User: How does a nanobody grip a surface where broad, greasy tryptophan rings lie among charged glutamates and arginines? That is the problem at this site on Aspergillus ribonuclease T1.

The target is: MLYSKLILLTPLLAHLTLASPNTCAYTCGTSCYTVSAISAAQSEGWKLWEEWRTVGKDKYPHTYHDYEGFDFPVEGPYLEFPILRNGEVFTGGEPGADRVIFNRRDEFAGVITHTGAEGDDFVGCDQY

The starting nanobody is: QVQLQESGGGLVQAGGSLRLSCAASGYSFIIYKMGWYRQAPGKEREFVAAILIDGSASYADSVKGRFTISRDNAKNTVYLQMNSLKPEDTAVYYCAAEADDDSDYDYWGQGTQVTVSS

Predicted starting complex, target first:
């Protein structure tokens, strides 16, 4: 297990090194997400997916179909996992509006939100 | 659609070994994750092991060091080598897979019985 976990963490860090840890890598409305917040959310989602586990009423992580047609830098299929505005990692309860998106090789795709979208749709969060 | 067929179960004495196989068949699919669950009488189904298409493996704590999962992508087959078996490993073992179709559903086999006698 240690070998597998170390391999899975490396691609995530490579995709997020463009932003400093104390600067917003993404902003969803007024909510700032640093590289470390995004990495923490994705790492939890990935760990759960590897073990066929989910959390929350809506069973995260689960497939994100990208019906919105976002121009992600990595190929799908994608998974979505909540990222929380309070800085904690989602372990169940209310998922909020914001999602980290990654693929089935643990490659970061982006951050999206229901905030500012119609109904249950998503829009992209602002990348910095 | 993906169909999963388990084989290799049986009766074995404690300390013994078994090798389970699960062959996937169906139409045009990539299986990103294959794995095994088990269910003992009166208990909920529990995760045993999973292996990704790149060969990365994950295990439940209760089987680490005793069980090894592997896959042959050319045959769409996953294997579970079970060593140092204990009576508490007695269960029906189910193969599971997650494919690249539009469904949110995992695919499941019908299960194979493993019985470990003391």
């Amino acid at each position: 297990m240690l070998y597998s976990k170390l391999i899975l963490l490396t691609p995530l860090l490579a995709h997020l090194t463009l932003a400093s840890p104390n600067t917003c890598a993404y902003t969803c409305g007024t909510s700032c997400y640093t590289v470390s917040a995004i990495s923490a959310a994705q790492s939890e989602g990935w760990k759960l997916w590897e073990e066929w586990r989910t959390v929350g009423k809506d069973k995260y992580p689960h497939t994100y179909h990208d019906y919105e047609g976002f121009d992600f830098p990595v190929e799908g299929p994608y998974l979505e996992f909540p990222i929380l505005r309070n800085g904690e990692v989602f372990t169940g309860g209310e998922p909020g509006a914001d999602r980290v998106i990654f693929n089935r090789r643990d490659e970061f795709a982006g951050v999206i939100t229901h905030t500012g979208a119609e109904g249950d749709d998503f829009v992209g969060c602002d990348q910095y | 659609q993906v169909q999963l067929q388990e084989s290799g179960g049986g009766l074995v004495q404690a300390g013994g070994s078994l090798r389970l196989s699960c062959a996937a068949s169906g139409y045009s699919f990539i299986i990103y994750k294959m794995g095994w669950y088990r269910q003992a009488p009166g208990k909920e189904r529990e995760f045993v092991a999973a292996i990704l298409i790149d060969g990365s493996a994950s295990y439940a704590d209760s089987v680490k060091g005793r069980f090894t999962i592997s896959r042959d992508n050319a045959k769409n087959t996953v294997y579970l080598q079970m060593n140092s078996l204990k009576p508490e490993d007695t269960a029906v073992y189910y193969c599971a897979a997650e494919a690249d179709d539009d469904s949110d559903y995992d695919y499941w086999g019908q299960g194979t019985q493993v019985t470990v006698s003391s």

Model: Burying the rings is favorable, but nearby polar groups then need partners to replace the water they lose. The site spans a helix bearing target W46, W49, E50 and E51, and loops bearing W52, H65, P77 and R104, among others. Numbering is sequential along each chain, without an antibody scheme. All structures and outcomes here are computed, not measured. Each mutant is compared with the working design, the best so far.

User: Does D104->Y in CDR3 improve complementarity with the target?

Model: No, predicted binding is about unchanged. The aspartate hydrogen-bonds to target H65, whereas tyrosine only grazes it, so that bond seems dispensable. The starting sequence remains the working design.

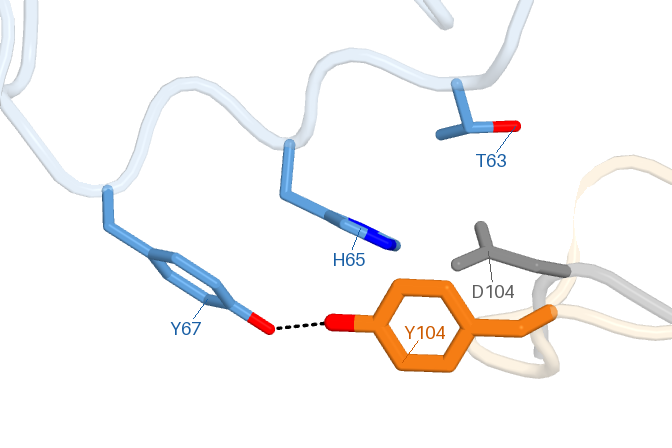
D104->Y near target T63, H65 and Y67, with the old side chain gray, the new one orange and target residues blue. The close-ups each come from a single predicted structure, whose polar contacts are dashed; only those that persist from model to model count as bonds in the text.

User: Does L52->V in CDR2 improve binding?

Model: Yes, it is predicted to. Leucine rests against target W46 and W49, while valine keeps only W49. The contacts don't explain the gain, though a shorter side chain may sit more easily against the helix. V52 enters the working design.

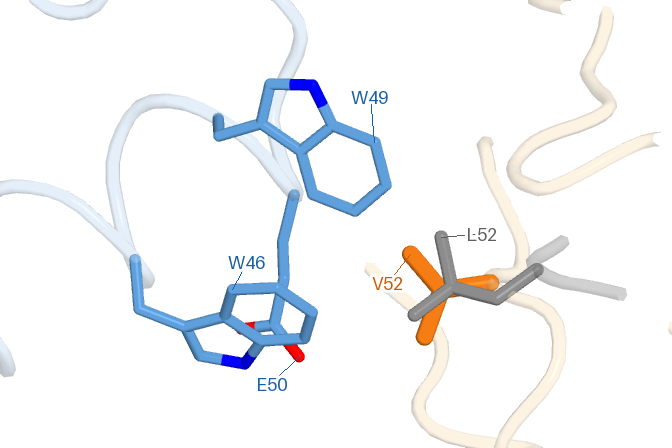
L52->V beside target W46, W49 and E50.

User: Rate A96->S with A99->L, both in CDR3, as positive, negative or null for affinity.

Model: Strongly negative, most likely. A96 lies against target W52 and A99 skims target R104, but the mutant has no reliable modelled placement. A buried hydroxyl or the added bulk could be responsible, and the pair cannot tell us which. Both alanines stay.

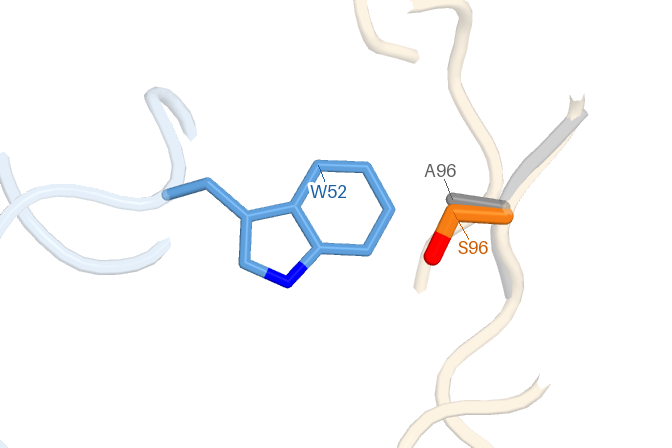
A96->S near target W52, overlaid on the earlier design's pose.

User: How does E98->Q in CDR3 affect recognition of the target?

Model: Predicted recognition suffers badly. E98 forms a salt bridge with target R104, and both hydrogen-bonds to and leans on target W49. With glutamine, no convincing complex emerges. Since it has nearly the same shape, the missing charge is the likely cause, and E98 is kept.

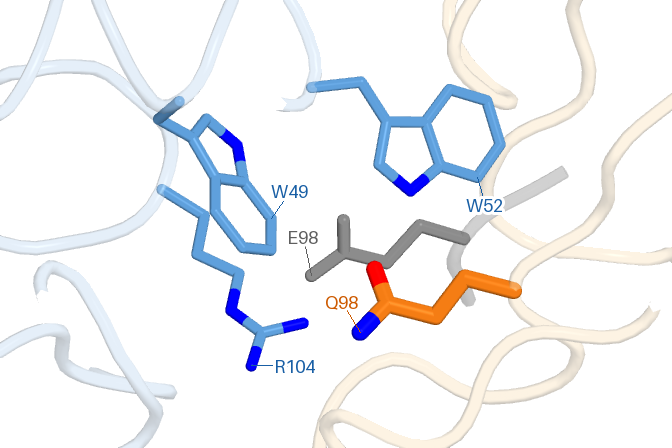
E98->Q among target W49, W52 and R104.

User: What happens to affinity with K33->N in CDR1 and D106->E in CDR3?

Model: Predicted affinity falls sharply. K33 lies along target W49, E50 and W52 and hydrogen-bonds to the W49 backbone, while D106 touches and hydrogen-bonds to W52. The mutant's position becomes uncertain. Asparagine may be too short or glutamate too long, but neither is isolated, and neither is kept.

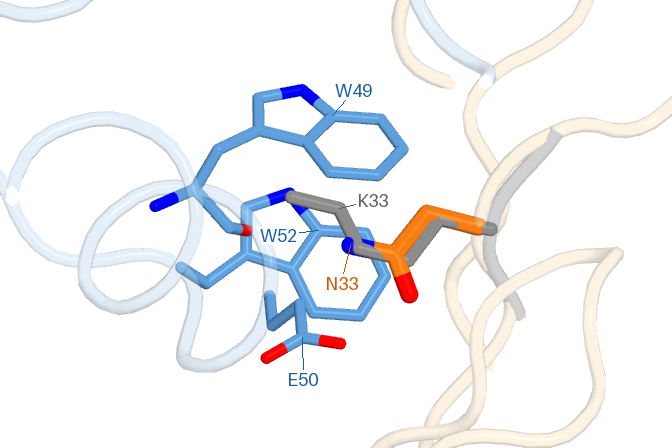
K33->N near target W49, E50 and W52, overlaid on the earlier design's pose.

User: Do A97->I and D106->G, both in CDR3, improve the fit?

Model: No, computed binding is about the same. Isoleucine, like alanine, only brushes target W52, and glycine gives up the aspartate's hold on that ring. Binder E98 shifts its hydrogen bond from target W49 to W52 and settles against it, perhaps compensating, while binder V52 loses touch with W49. The working design stands.

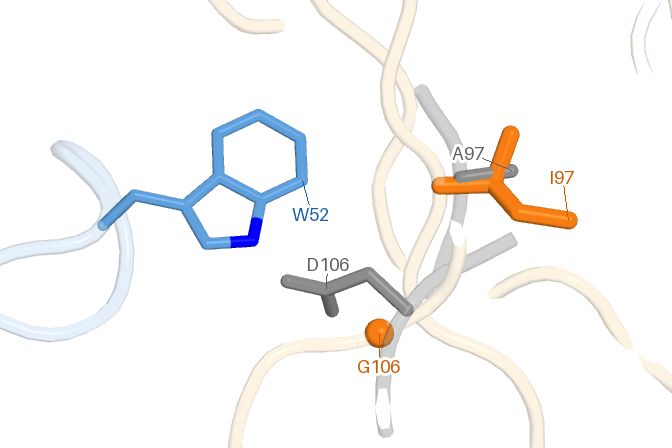
D106->G and A97->I around target W52.

User: Does A50->V in CDR2 improve binding?

Model: No, it makes predicted binding worse. Both side chains meet target W52, so valine brings no new partner. Its extra methyl groups may crowd a ring that alanine already fits, and A50 stays.

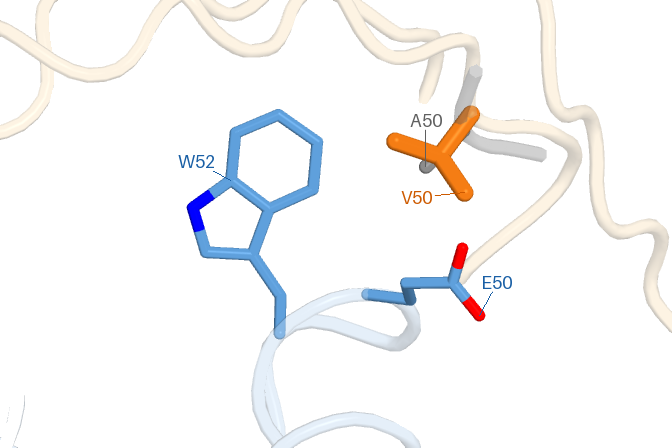
A50->V beside target E50 and W52.

User: How would you rate G35->R in CDR1 for affinity?

Model: Very negative, most likely. Glycine sits just within reach of target W52, and with arginine the binder has no trustworthy modelled pose. A long, charged side chain probably intrudes on the space that the ring needs. G35 is retained.

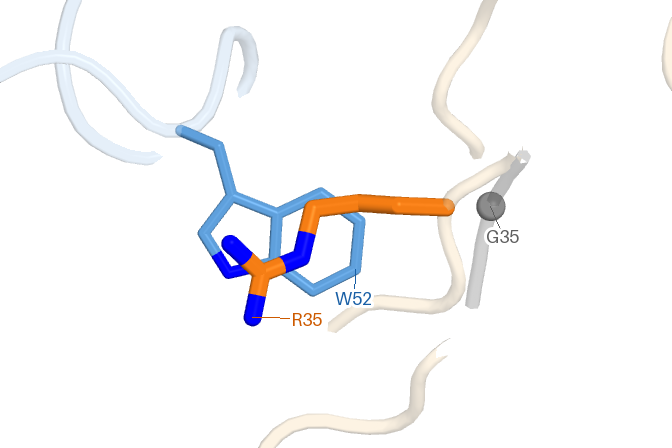
G35->R near target W52, overlaid on the earlier design's pose.

User: Help me understand the effect of D106->Y on recognition.

Model: Recognition is predicted to suffer greatly. The aspartate's contact and hydrogen bond with target W52 give way to no dependable arrangement. Aromatic rings can stack well, but tyrosine may simply be too large here. The substitution is dropped.

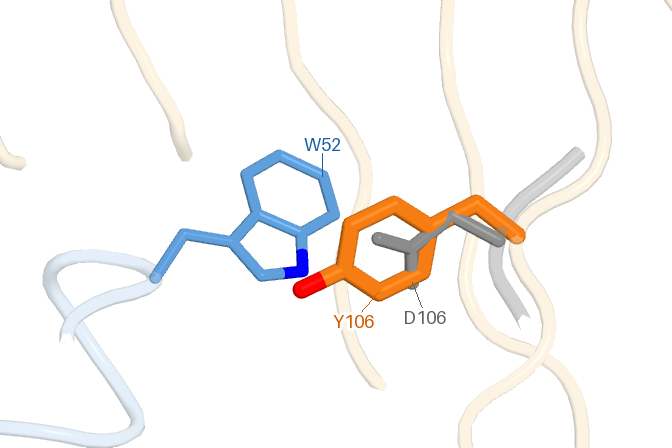
D106->Y beside target W52.

User: What happens to affinity when E98->K is introduced?

Model: Expected affinity falls steeply. Glutamate engages target W49 and R104, whereas the lysine mutant finds no clear docking position. A positive charge facing arginine should repel, which fits the glutamine result in suggesting a need for an acid. E98 remains.

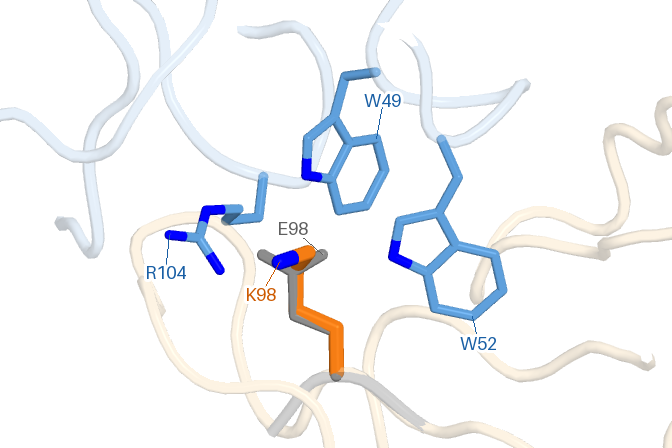
E98->K near target W49, W52 and R104, overlaid on the earlier design's pose.

User: Does D106->I improve complementarity?

Model: Yes, modelled binding improves. Isoleucine loses the hydrogen bond to target W52 but still lies against the ring. Elsewhere in CDR3, the S103 backbone gains a hydrogen bond to target R104, and D104 meets target H62 and bonds to the T63 backbone. A medium-sized nonpolar group plausibly covers tryptophan without aspartate's cost of shedding water or tyrosine's bulk, though the loop's new contacts may also contribute. I106 joins V52 in the working design.

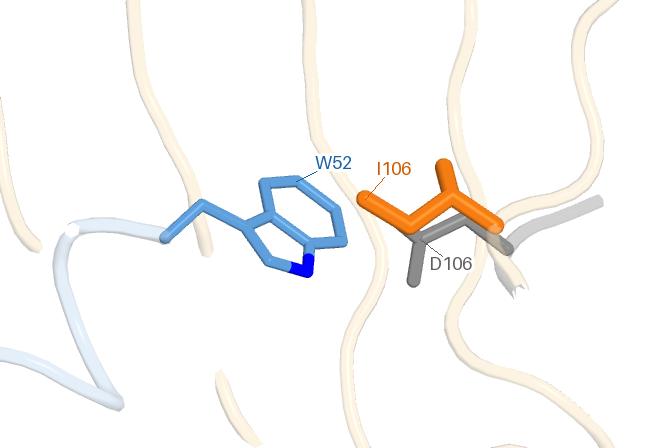
D106->I beside target W52.

User: Does V52->L improve binding in this background?

Model: No, predicted binding gets worse. Both residues now reach target W46 and W49, and with leucine, framework Y37 even gains a hydrogen bond to the target W52 backbone. The contacts offer no explanation, but valine is preferred in both backgrounds and stays.

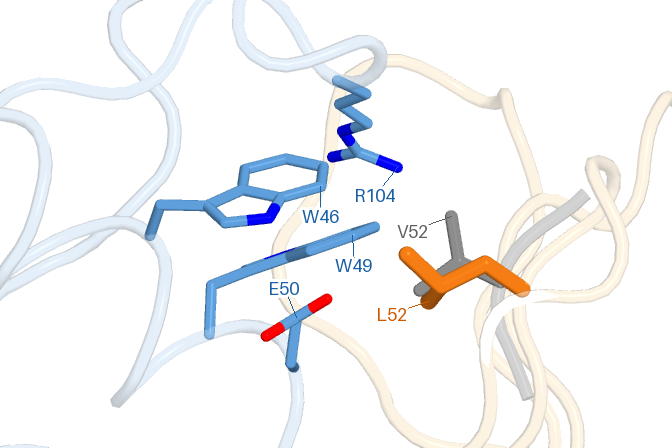
V52->L among target W46, W49, E50 and R104.

User: Is A99->P positive, negative or null for affinity?

Model: Negative, most likely. Alanine only skims target R104, whereas the proline's backbone hydrogen-bonds to it, and binder D102 gains contact with target H65. Those gains don't account for the predicted loss, although proline could constrain CDR3 awkwardly. A99 is kept.

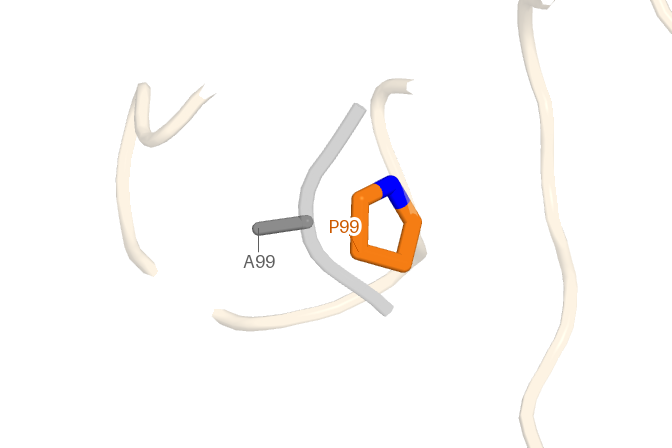
A99->P, with no target residue close enough to be drawn.

User: What does K33->M do to recognition?

Model: Computed recognition deteriorates severely. Lysine runs along target W49, E50 and W52 and bonds to the W49 backbone, while methionine yields no credible placement. It offers a similar flexible chain without the charged amine, suggesting that nonpolar contact alone is insufficient. K33 stays.

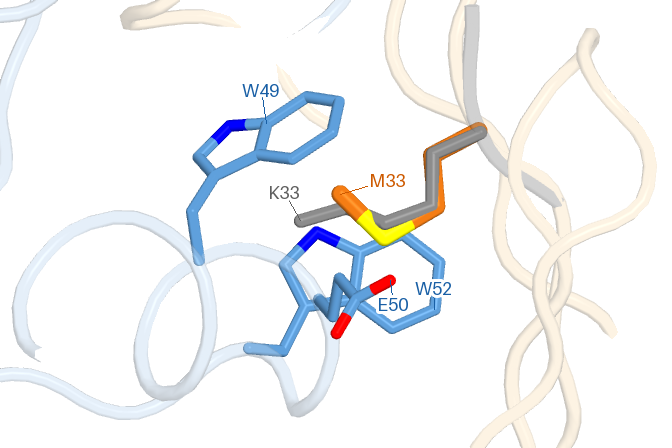
K33->M near target W49, E50 and W52, overlaid on the earlier design's pose.

User: What happens to affinity with S56->Q in CDR2 and D102->L in CDR3?

Model: Predicted affinity rises. Serine hardly reaches target E50, while the longer glutamine lies against it and hydrogen-bonds to it. Leucine gives up the aspartate's bond to target H65 but keeps the backbone bond to T63 and the contact with P77, a natural nonpolar partner. Binder D54 also gains a salt bridge with target R105, as binder S103 loses its bond to R104. The credit cannot be divided, and both substitutions enter the working design.

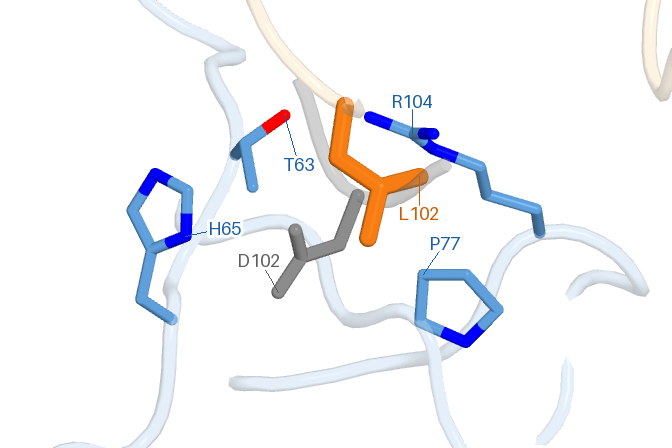
D102->L among target T63, H65, P77 and R104.

User: Does E98->Y improve complementarity?

Model: No, predicted binding worsens greatly. The glutamate's role is now its salt bridge with target R104, and tyrosine leaves the complex poorly defined. Like glutamine and lysine, it lacks the negative charge, which is the simplest common explanation. E98 is retained.

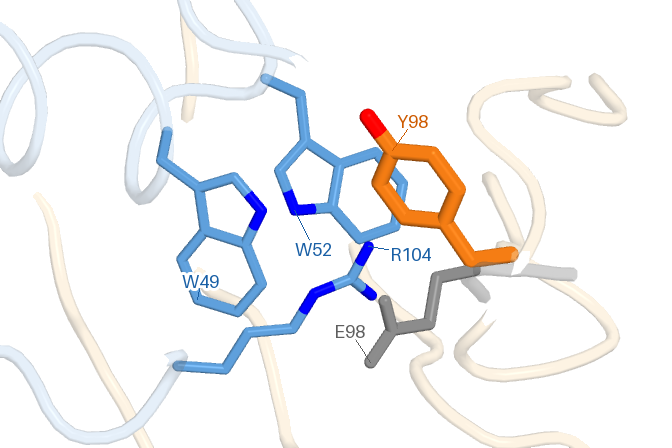
E98->Y among target W49, W52 and R104.

User: Does S58->R in CDR2 improve binding?

Model: No, it is expected to weaken binding. Serine just brushes target E50 and E51, whereas arginine lies against both and forms a salt bridge with E50. Binder E98 also regains its hydrogen bond to target W49. These contacts don't explain the decline, though an exposed ion pair may not repay the cost of immobilizing arginine. S58 stays.

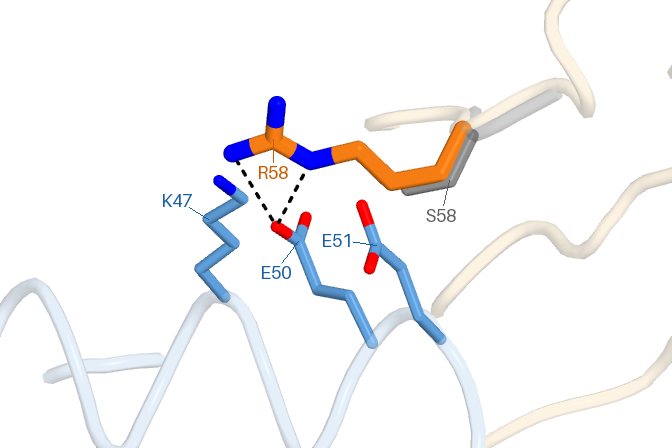
S58->R near target K47, E50 and E51.

User: How do you rate K33->M for affinity with Q56 and L102 present?

Model: Strongly negative, most likely. Lysine still bonds to the target W49 backbone and spans W49, E50 and W52, and methionine again gives no reliable pose. The newer substitutions apparently cannot make up for the missing amine, so K33 is kept.

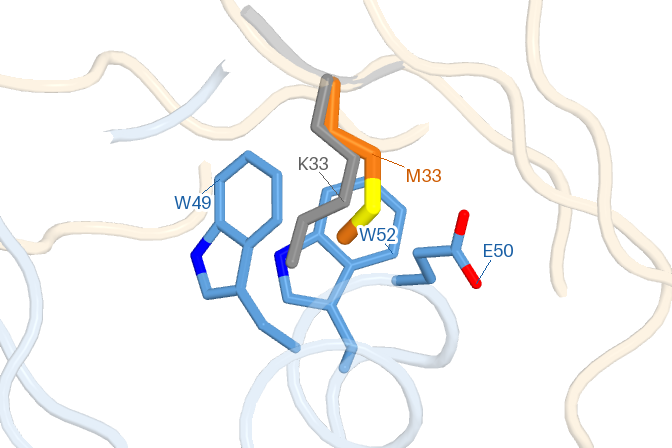
K33->M beside target W49, E50 and W52, overlaid on the earlier design's pose.

User: Which design comes out best overall?

Model: The one carrying L52->V, S56->Q, D102->L and D106->I. Its predicted binding is far better than the start's, although confidence in the modelled interface is only moderate.

Its sequence is: QVQLQESGGGLVQAGGSLRLSCAASGYSFIIYKMGWYRQAPGKEREFVAAIVIDGQASYADSVKGRFTISRDNAKNTVYLQMNSLKPEDTAVYYCAAEADDLSDYIYWGQGTQVTVSS

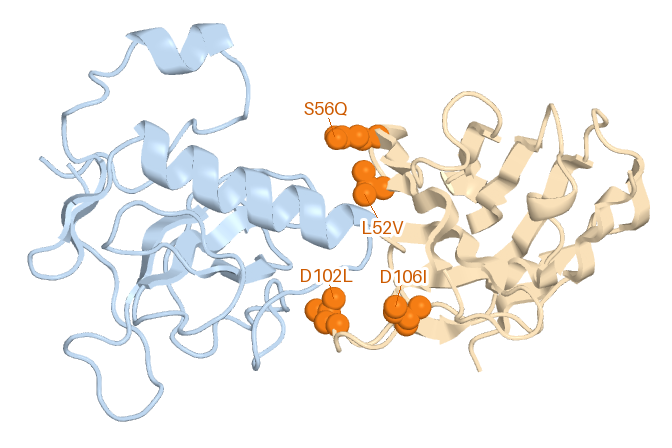
The whole final complex, with the target pale blue, the binder pale orange and side chains that differ from the start as orange spheres.

User: What does this target want from a binder?

Model: The predictions favor lysine at binder position 33, reaching the target W49 backbone, and glutamate at 98, pairing with target R104. Around target W52 they favor room for the ring, with glycine at 35, alanine at 50 and 96, and a medium-sized nonpolar isoleucine at 106. The evidence for A96 comes only from a paired substitution.

Against target W46 and W49, valine is preferred to leucine at binder position 52. Glutamine at 56 facing target E50 and leucine at 102 facing target P77 are favored as a pair. Binder Y32, Y37, F47 and D54 also contact the target, but were never varied.

The predictions argue against removing the charge at 33 or 98, crowding target W52, or placing proline at 99 or arginine at 58. They also caution against choosing a side chain just because it adds a hydrogen bond or salt bridge, since several mutants gain one and still fare worse.